Biochemist: The target is a DUF4288 domain-containing protein from Streptomyces.

Target sequence: MPSSEEDVTGAPYIAIVLMESSSDSAEYVPLYQEDIVLIHARDEDAARHAAEQRARRSESSFLNEDGQKITWRLKTIVDVQEAQDTDLTQDADLYSRHFRDYVAYEKFEPLLSGEEL

Starting nanobody, numbered sequentially: QVQLVESGGGSVQAGGSLRLSCAASGNIDSINILGWFRQAPGKEREGVAALNLLIKEKYYADSVKGRFTVSLDNAKNTVYLQMNSLKPEDTALYYCAAARSSRAPILFSVDAYDYWGQGTQVTVSA

A model of the two together, with the target as the first chain:
């Protein structure tokens, strides 16, 4: 019996992708978007390249309400990690990150601080 | 499932105005982006305006700069497209669309939208 791995050329990776908006207008304050994406790839380097390619294909430009031209571009691939669990039909551990400075984390994370964008 | 019903299309002379409405119903809590698209005869469907509900930002195509305004009435679950200073090149079938995605870069990608209305015709004569 062929396994499901034989139908997929790789393992599941979680990529943390940071996108940045920018404008020629000096008044514009950049907005950031953090994407958590599943990438199937042969190894971590391939997964990182695939995540980068995916992000670059989604780069775009349009106008905002103030008439400023907004461009979305890939800022960085923050991290790439092989998914810890592979069965997504059940509760699954996908990604883990560790740090010690909770105060810095809370200031960064708008969802914890209650600040609005 | 989400249902979208457009209204407000019609014929107008160049320089005129129209307001399109799109009433949304069903599982609308899952929607993060609302968009307006249009398709002229022989052309591909293109994005015109969009509203990202999570970041509360409005976006427009270059071709409608300063002429079109998108808005949302939360109480009525209705999104509007106010079209001013209309030109013959604005003639098209206009579609309302909704996406569960919250990604901003894909606001004008047809493939990013999960739900579509039937379309309402806008005709602008010279």
């Amino acid at each position: 019996m062929p396994s499901s791995e034989e139908d997929v050329t790789g393992a599941p990776y979680i990529a943390i992708v940071l996108m940045e908006s920018s404008s020629d207008s000096a008044e514009y304050v950049p907005l950031y978007q953090e994407d958590i994406v599943l990438i199937h790839a042969r190894d971590e380097d391939a997964a990182r390249h695939a995540a980068e390619q995916r992000a670059r294909r989604s780069e775009s430009s349009f106008l905002n309400e103030d008439g400023q031209k907004i461009t979305w571009r890939l800022k960085t691939i923050v991290d790439v990690q092989e998914a810890q669990d592979t069965d997504l039909t059940q509760d699954a551990d996908l990604y883990s990150r560790h740090f010690r400075d909770y105060v810095a984390y809370e200031k960064f994370e708008p969802l914890l601080s209650g600040e609005e964008l | 499932q989400v249902q979208l019903v457009e209204s407000g299309g019609g014929s107008v002379q160049a320089g005129g105005s129209l307001r399109l409405s799109c009433a949304a119903s069903g599982n609308i809590d899952s929607i993060n982006i609302l968009g307006w698209f249009r398709q002229a005869p022989g052309k591909e469907r293109e994005g015109v305006a969009a509203l990202n509900l999570l970041i509360k930002e409005k976006y427009y195509a270059d071709s409608v700069k300063g002429r079109f305004t998108v808005s949302l009435d939360n109480a009525k679950n209705t999104v509007y497209l106010q079209m001013n200073s209309l030109k013959p090149e604005d003639t098209a079938l206009y579609y309302c669309a909704a996406a569960r995605s919250s990604r901003a870069p894909i606001l004008f990608s047809v493939d990013a939208y999960d739900y579509w209305g039937q379309g309402t015709q806008v005709t602008v004569s010279a």

Structural biologist: The structures and binding effects are all predictions, not measurements, and may be mistaken.

Biochemist: What happens with Ile55Trp in the binder's CDR2 and Arg103Trp in its CDR3?

Structural biologist: The pair is predicted to be severely damaging. In the starting design, our reference, Ile55 rests against target Leu31, while Arg103 contacts target Gln33, forms a salt bridge with Asp35 and hydrogen-bonds to Ser58. With both tryptophans, the binder cannot be placed reliably. Their bulk may not fit, but neither can be blamed individually.

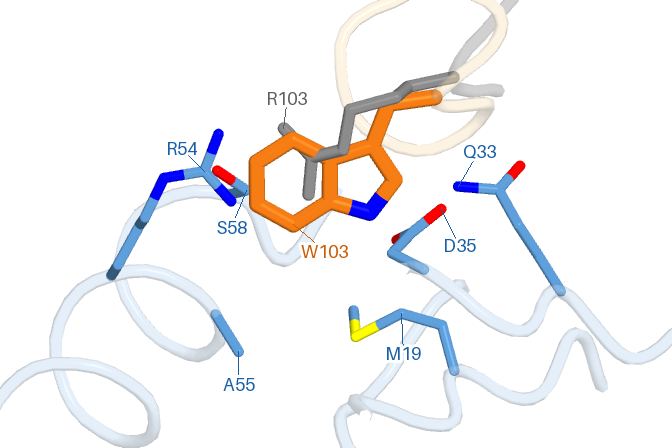
Arg103Trp near target Gln33, Asp35 and Ser58, with the old side chain gray, the new one orange and target residues blue. In every panel, a dashed line is a polar contact in that particular model; only those that persist from model to model count as bonds in the text.

Biochemist: What about Ile55Gly with Ala104Ser in CDR3?

Structural biologist: This candidate is predicted to bind much more weakly. Glycine gives up most of the contact with target Leu31. Ser104 keeps alanine's backbone hydrogen bond to target Gln33 and its packing against Trp72. Either lost hydrophobic contact or a hydroxyl beside that aromatic ring could be costly.

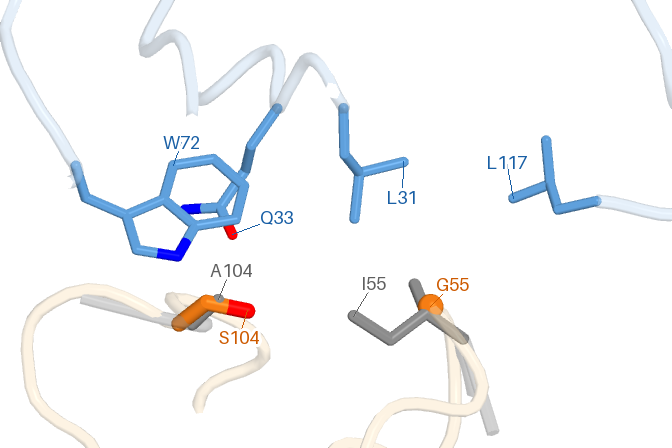
Ile55Gly and Ala104Ser with target Leu31, Gln33, Trp72 and Leu117.

Biochemist: And Ser102Leu, also in CDR3?

Structural biologist: It is predicted to be very damaging. Both residues only graze target Gln33, though neighbouring binder Arg103 stops packing against that glutamine. Leucine may disturb the loop, but the contacts hardly explain so large an effect.

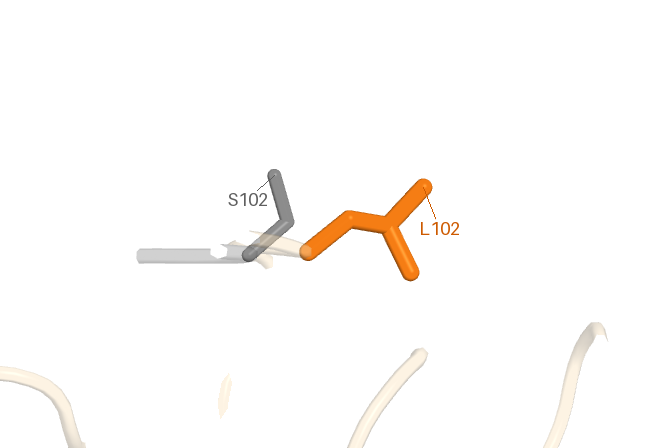
Ser102Leu, with no target residue close enough to draw.

Biochemist: How does Phe108Tyr, further along CDR3, fare?

Structural biologist: Much weaker binding is predicted. Either ring lies against target Phe62, but elsewhere binder Tyr59 loses contact with target Asn64, binder Arg103 stops packing against target Gln33, and binder Pro105 loses its backbone hydrogen bond to target Ser60. Accommodating the hydroxyl may shift the wider interface.

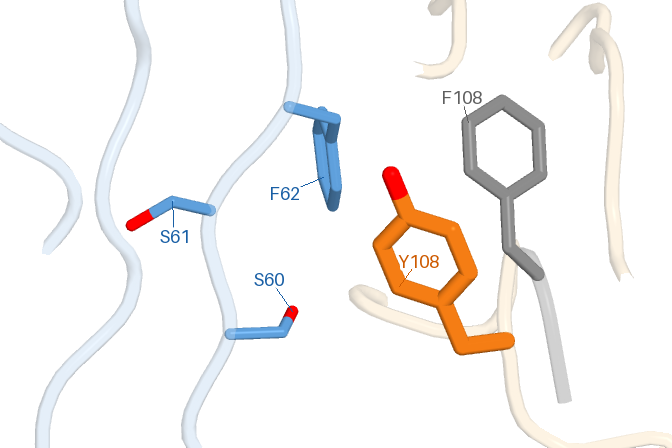
Phe108Tyr beside target Ser60, Ser61 and Phe62.

Biochemist: What does Lys58Asn do in CDR2?

Structural biologist: It is predicted to be tolerated, with about the same binding, so the reference keeps lysine. The salt bridge to target Glu65 gives way to a hydrogen bond, the bond between their backbones persists, and binder Tyr60 gains a hydrogen bond to the same glutamate. Neutral polar contacts apparently substitute for the charge pair.

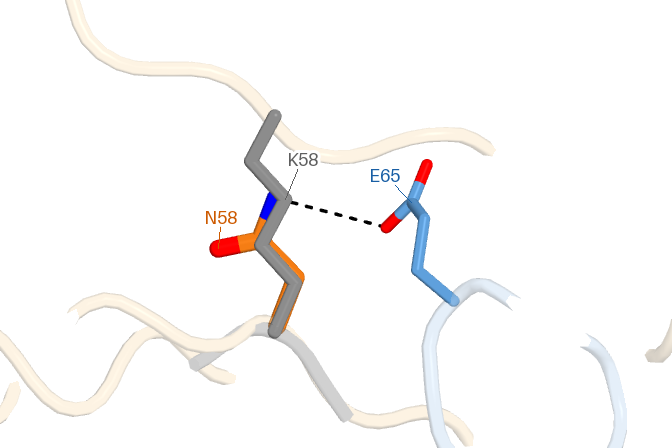
Lys58Asn next to target Glu65.

Biochemist: And Arg103Leu?

Structural biologist: That candidate is predicted to bind more weakly. Leucine removes a positive charge near target Arg54, but sacrifices the salt bridge to Asp35 and the hydrogen bond to Ser58, and scarcely reaches Gln33 or Asp35. A hydrocarbon side chain seems poorly suited to this polar patch of the target.

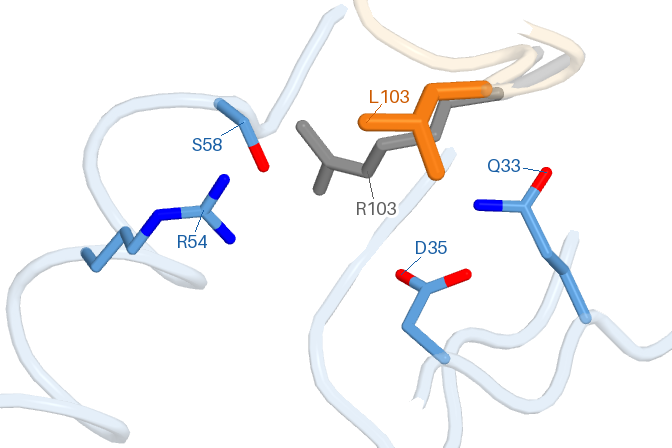
Arg103Leu among target Gln33, Asp35, Arg54 and Ser58.

Biochemist: What comes of Ile106Leu in CDR3?

Structural biologist: The change is predicted to be advantageous and enters the reference. Isoleucine only brushes target Ser58, whereas leucine settles against it, perhaps because branching further from the backbone fits better. The gain comes even though binder Ile55 and Arg103 loosen their contacts with target Leu31 and Gln33, respectively.

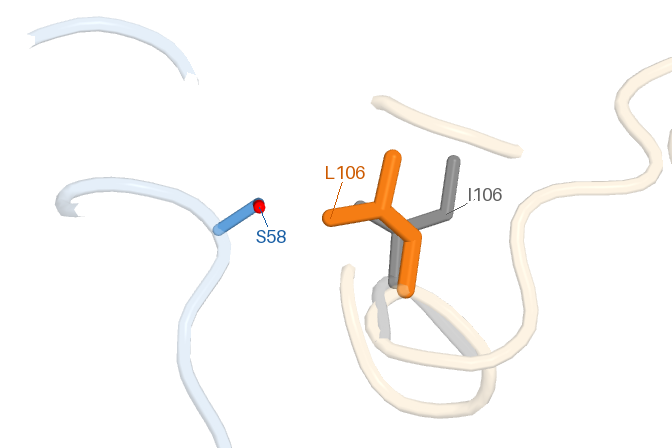
Ile106Leu beside target Ser58.

Biochemist: How about Tyr59Ile in CDR2?

Structural biologist: Weaker binding is predicted. Tyrosine spans target Phe62 and Asn64, while isoleucine retains only Phe62. The shorter, branched side chain probably cannot cover the same surface as the ring.

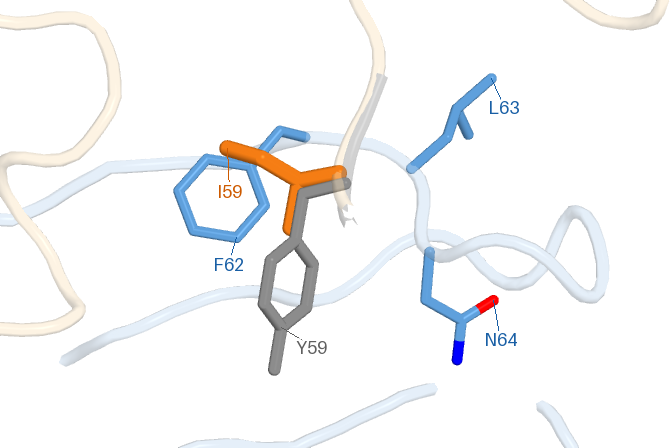
Tyr59Ile with target Phe62, Leu63 and Asn64.

Biochemist: What is the effect of Ala104Val?

Structural biologist: This candidate is predicted to bind more tightly and becomes the reference. Valine preserves the backbone bond to target Gln33 and the contact with Trp72, and also reaches Phe62. Its extra methyl groups plausibly fill space between those aromatic rings. Binder Lys65 also gains contact with target Gly67, and binder Arg103 again packs against target Gln33.

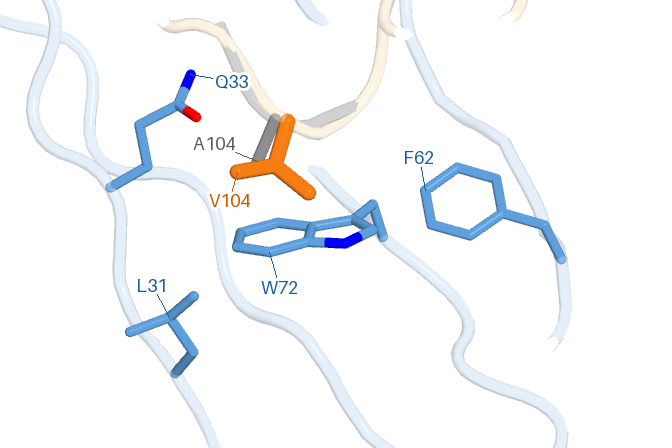
Ala104Val among target Leu31, Gln33, Phe62 and Trp72.

Biochemist: And next door in CDR3, Pro105Leu?

Structural biologist: It is predicted to be strongly damaging. Leucine keeps the backbone bond to target Ser60 and the contact with Trp72, and adds Met19 and Ser58, while binder Lys65 loses target Gly67. Those contacts do not account for the drop. Proline's ring restricts the backbone, so it may be holding the loop in shape.

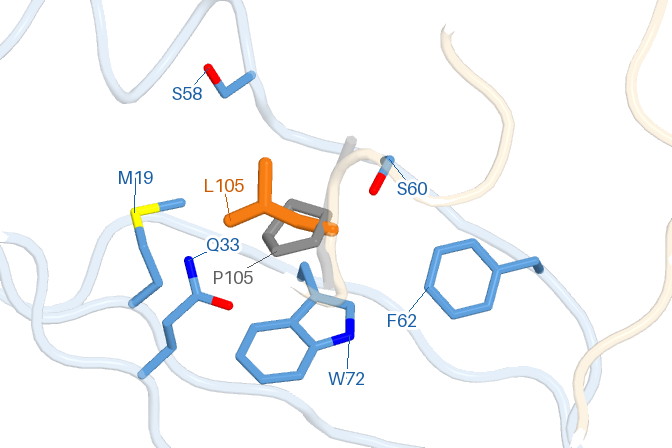
Pro105Leu near target Met19, Ser58, Ser60 and Trp72.

Biochemist: Suppose Ile55Leu is combined with Leu107Phe in CDR3?

Structural biologist: The prediction is for much weaker binding. Residue 55 still just skims target Leu31 and Leu117, and residue 107 still meets target Phe62. However, binder Tyr59 and Lys65 lose contact with target Asn64 and Gly67, respectively. The larger ring might displace that target strand, but the two changes cannot be separated.

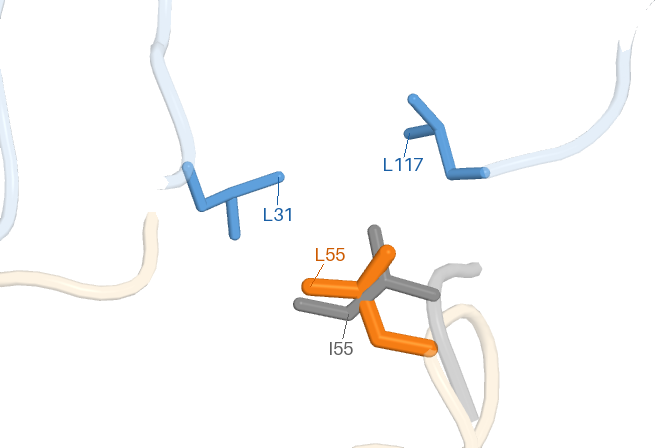
Ile55Leu with target Leu31 and Leu117.

Biochemist: What about Arg103Ser together with Leu107Ile?

Structural biologist: Together they are predicted to be advantageous, and both join the reference. Serine trades arginine's contacts, including the salt bridge to target Asp35, for a hydrogen bond to Gln33, and removes the like charge near target Arg54. Ile107 stays against target Phe62, and binder Pro105 gains contact with target Gln33. A small, neutral polar residue may suit this patch, though either change could supply the benefit.

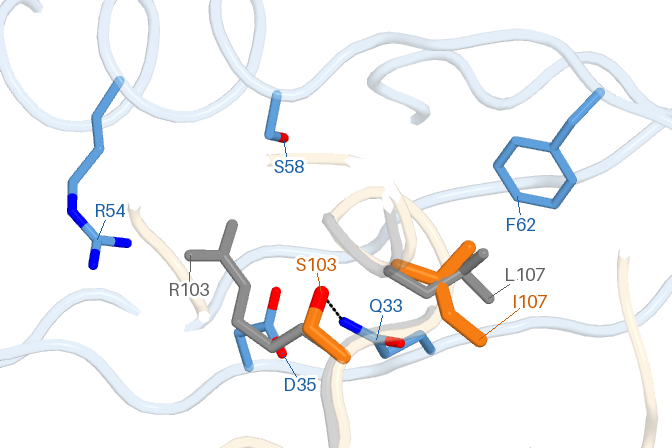
Arg103Ser and Leu107Ile with target Gln33, Asp35, Arg54, Ser58 and Phe62.

Biochemist: How does Val104Pro compare?

Structural biologist: That candidate is predicted to bind far more weakly. Contact with target Trp72 survives, but the packing against Phe62 and the backbone bond to Gln33 disappear. Proline has no amide hydrogen to donate, which could explain the missing bond. Binder Ile55 also loses its packing against target Leu117.

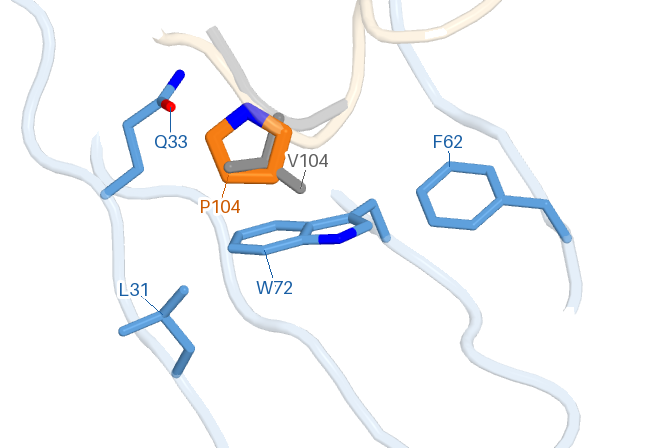
Val104Pro among target Leu31, Gln33, Phe62 and Trp72.

Biochemist: And Pro105Phe?

Structural biologist: It is predicted to be damaging. Phenylalanine retains proline's contacts with target Met19, Gln33, Ser60 and Trp72 and adds Asp35 and Ser58, while binder Val104 exchanges target Phe62 for Leu31. As with leucine here, touching more of the target seems not to compensate for losing proline's shape.

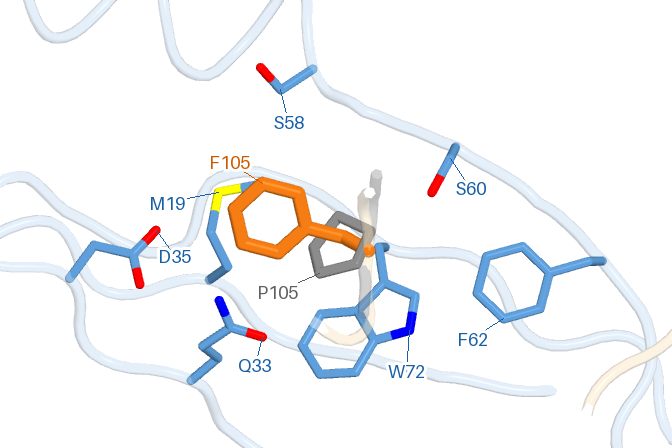
Pro105Phe near target Met19, Gln33, Asp35, Ser58, Ser60 and Trp72.

Biochemist: What do Tyr59Leu and Ser103Ala do together?

Structural biologist: The candidate is predicted to bind more weakly. Leu59 still contacts target Phe62 and Asn64, but Ala103 lacks the hydroxyl for hydrogen bonding to target Gln33. Binder Ile55 loses its packing against target Leu117, and binder Asp62 its salt bridge with target Lys69. The missing ring, the missing hydrogen bond or both may be responsible.

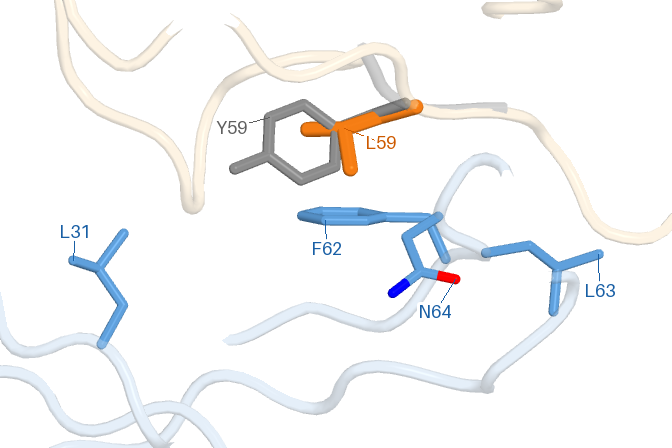
Tyr59Leu with target Leu31, Phe62, Leu63 and Asn64.

Biochemist: Which design is best overall?

Structural biologist: The one carrying Arg103Ser, Ala104Val, Ile106Leu and Leu107Ile. It is predicted to bind much more tightly than the starting nanobody, with a confidently modelled interface.

Its sequence: QVQLVESGGGSVQAGGSLRLSCAASGNIDSINILGWFRQAPGKEREGVAALNLLIKEKYYADSVKGRFTVSLDNAKNTVYLQMNSLKPEDTALYYCAAARSSSVPLIFSVDAYDYWGQGTQVTVSA

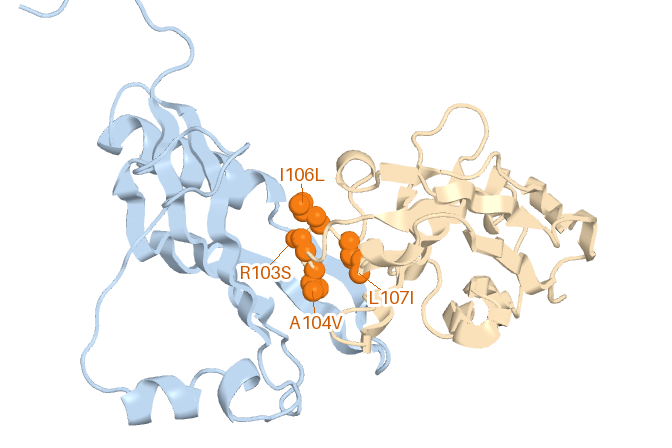
The whole final complex, with the target pale blue, the binder pale orange and side chains that differ from the start as orange spheres.

Biochemist: So what does this target want from a binder?

Structural biologist: The predictions favor closely fitted hydrophobic groups around its aromatic residues. Binder Tyr59, Val104, Ile107 and Phe108 gather around target Phe62, while binder Val104 and Pro105 cover target Trp72. They also favor leucine at binder position 106, against target Ser58, and serine at 103 bonded to target Gln33, at least alongside Ile107.

Backbone hydrogen bonds anchor the arrangement, linking binder positions 58, 60, 104 and 105 to target Glu65, Leu63, Gln33 and Ser60, respectively. Position 58 accepts lysine or asparagine, and framework Asp62 pairs with target Lys69.

On the binder, the predictions argue against leucine at 102 or 103, proline at 104, bulky replacements for Pro105, tyrosine at 108 and isoleucine at 59. Every candidate that replaces Ile55 also fares badly, though always with a second change, so keeping it is the cautious choice.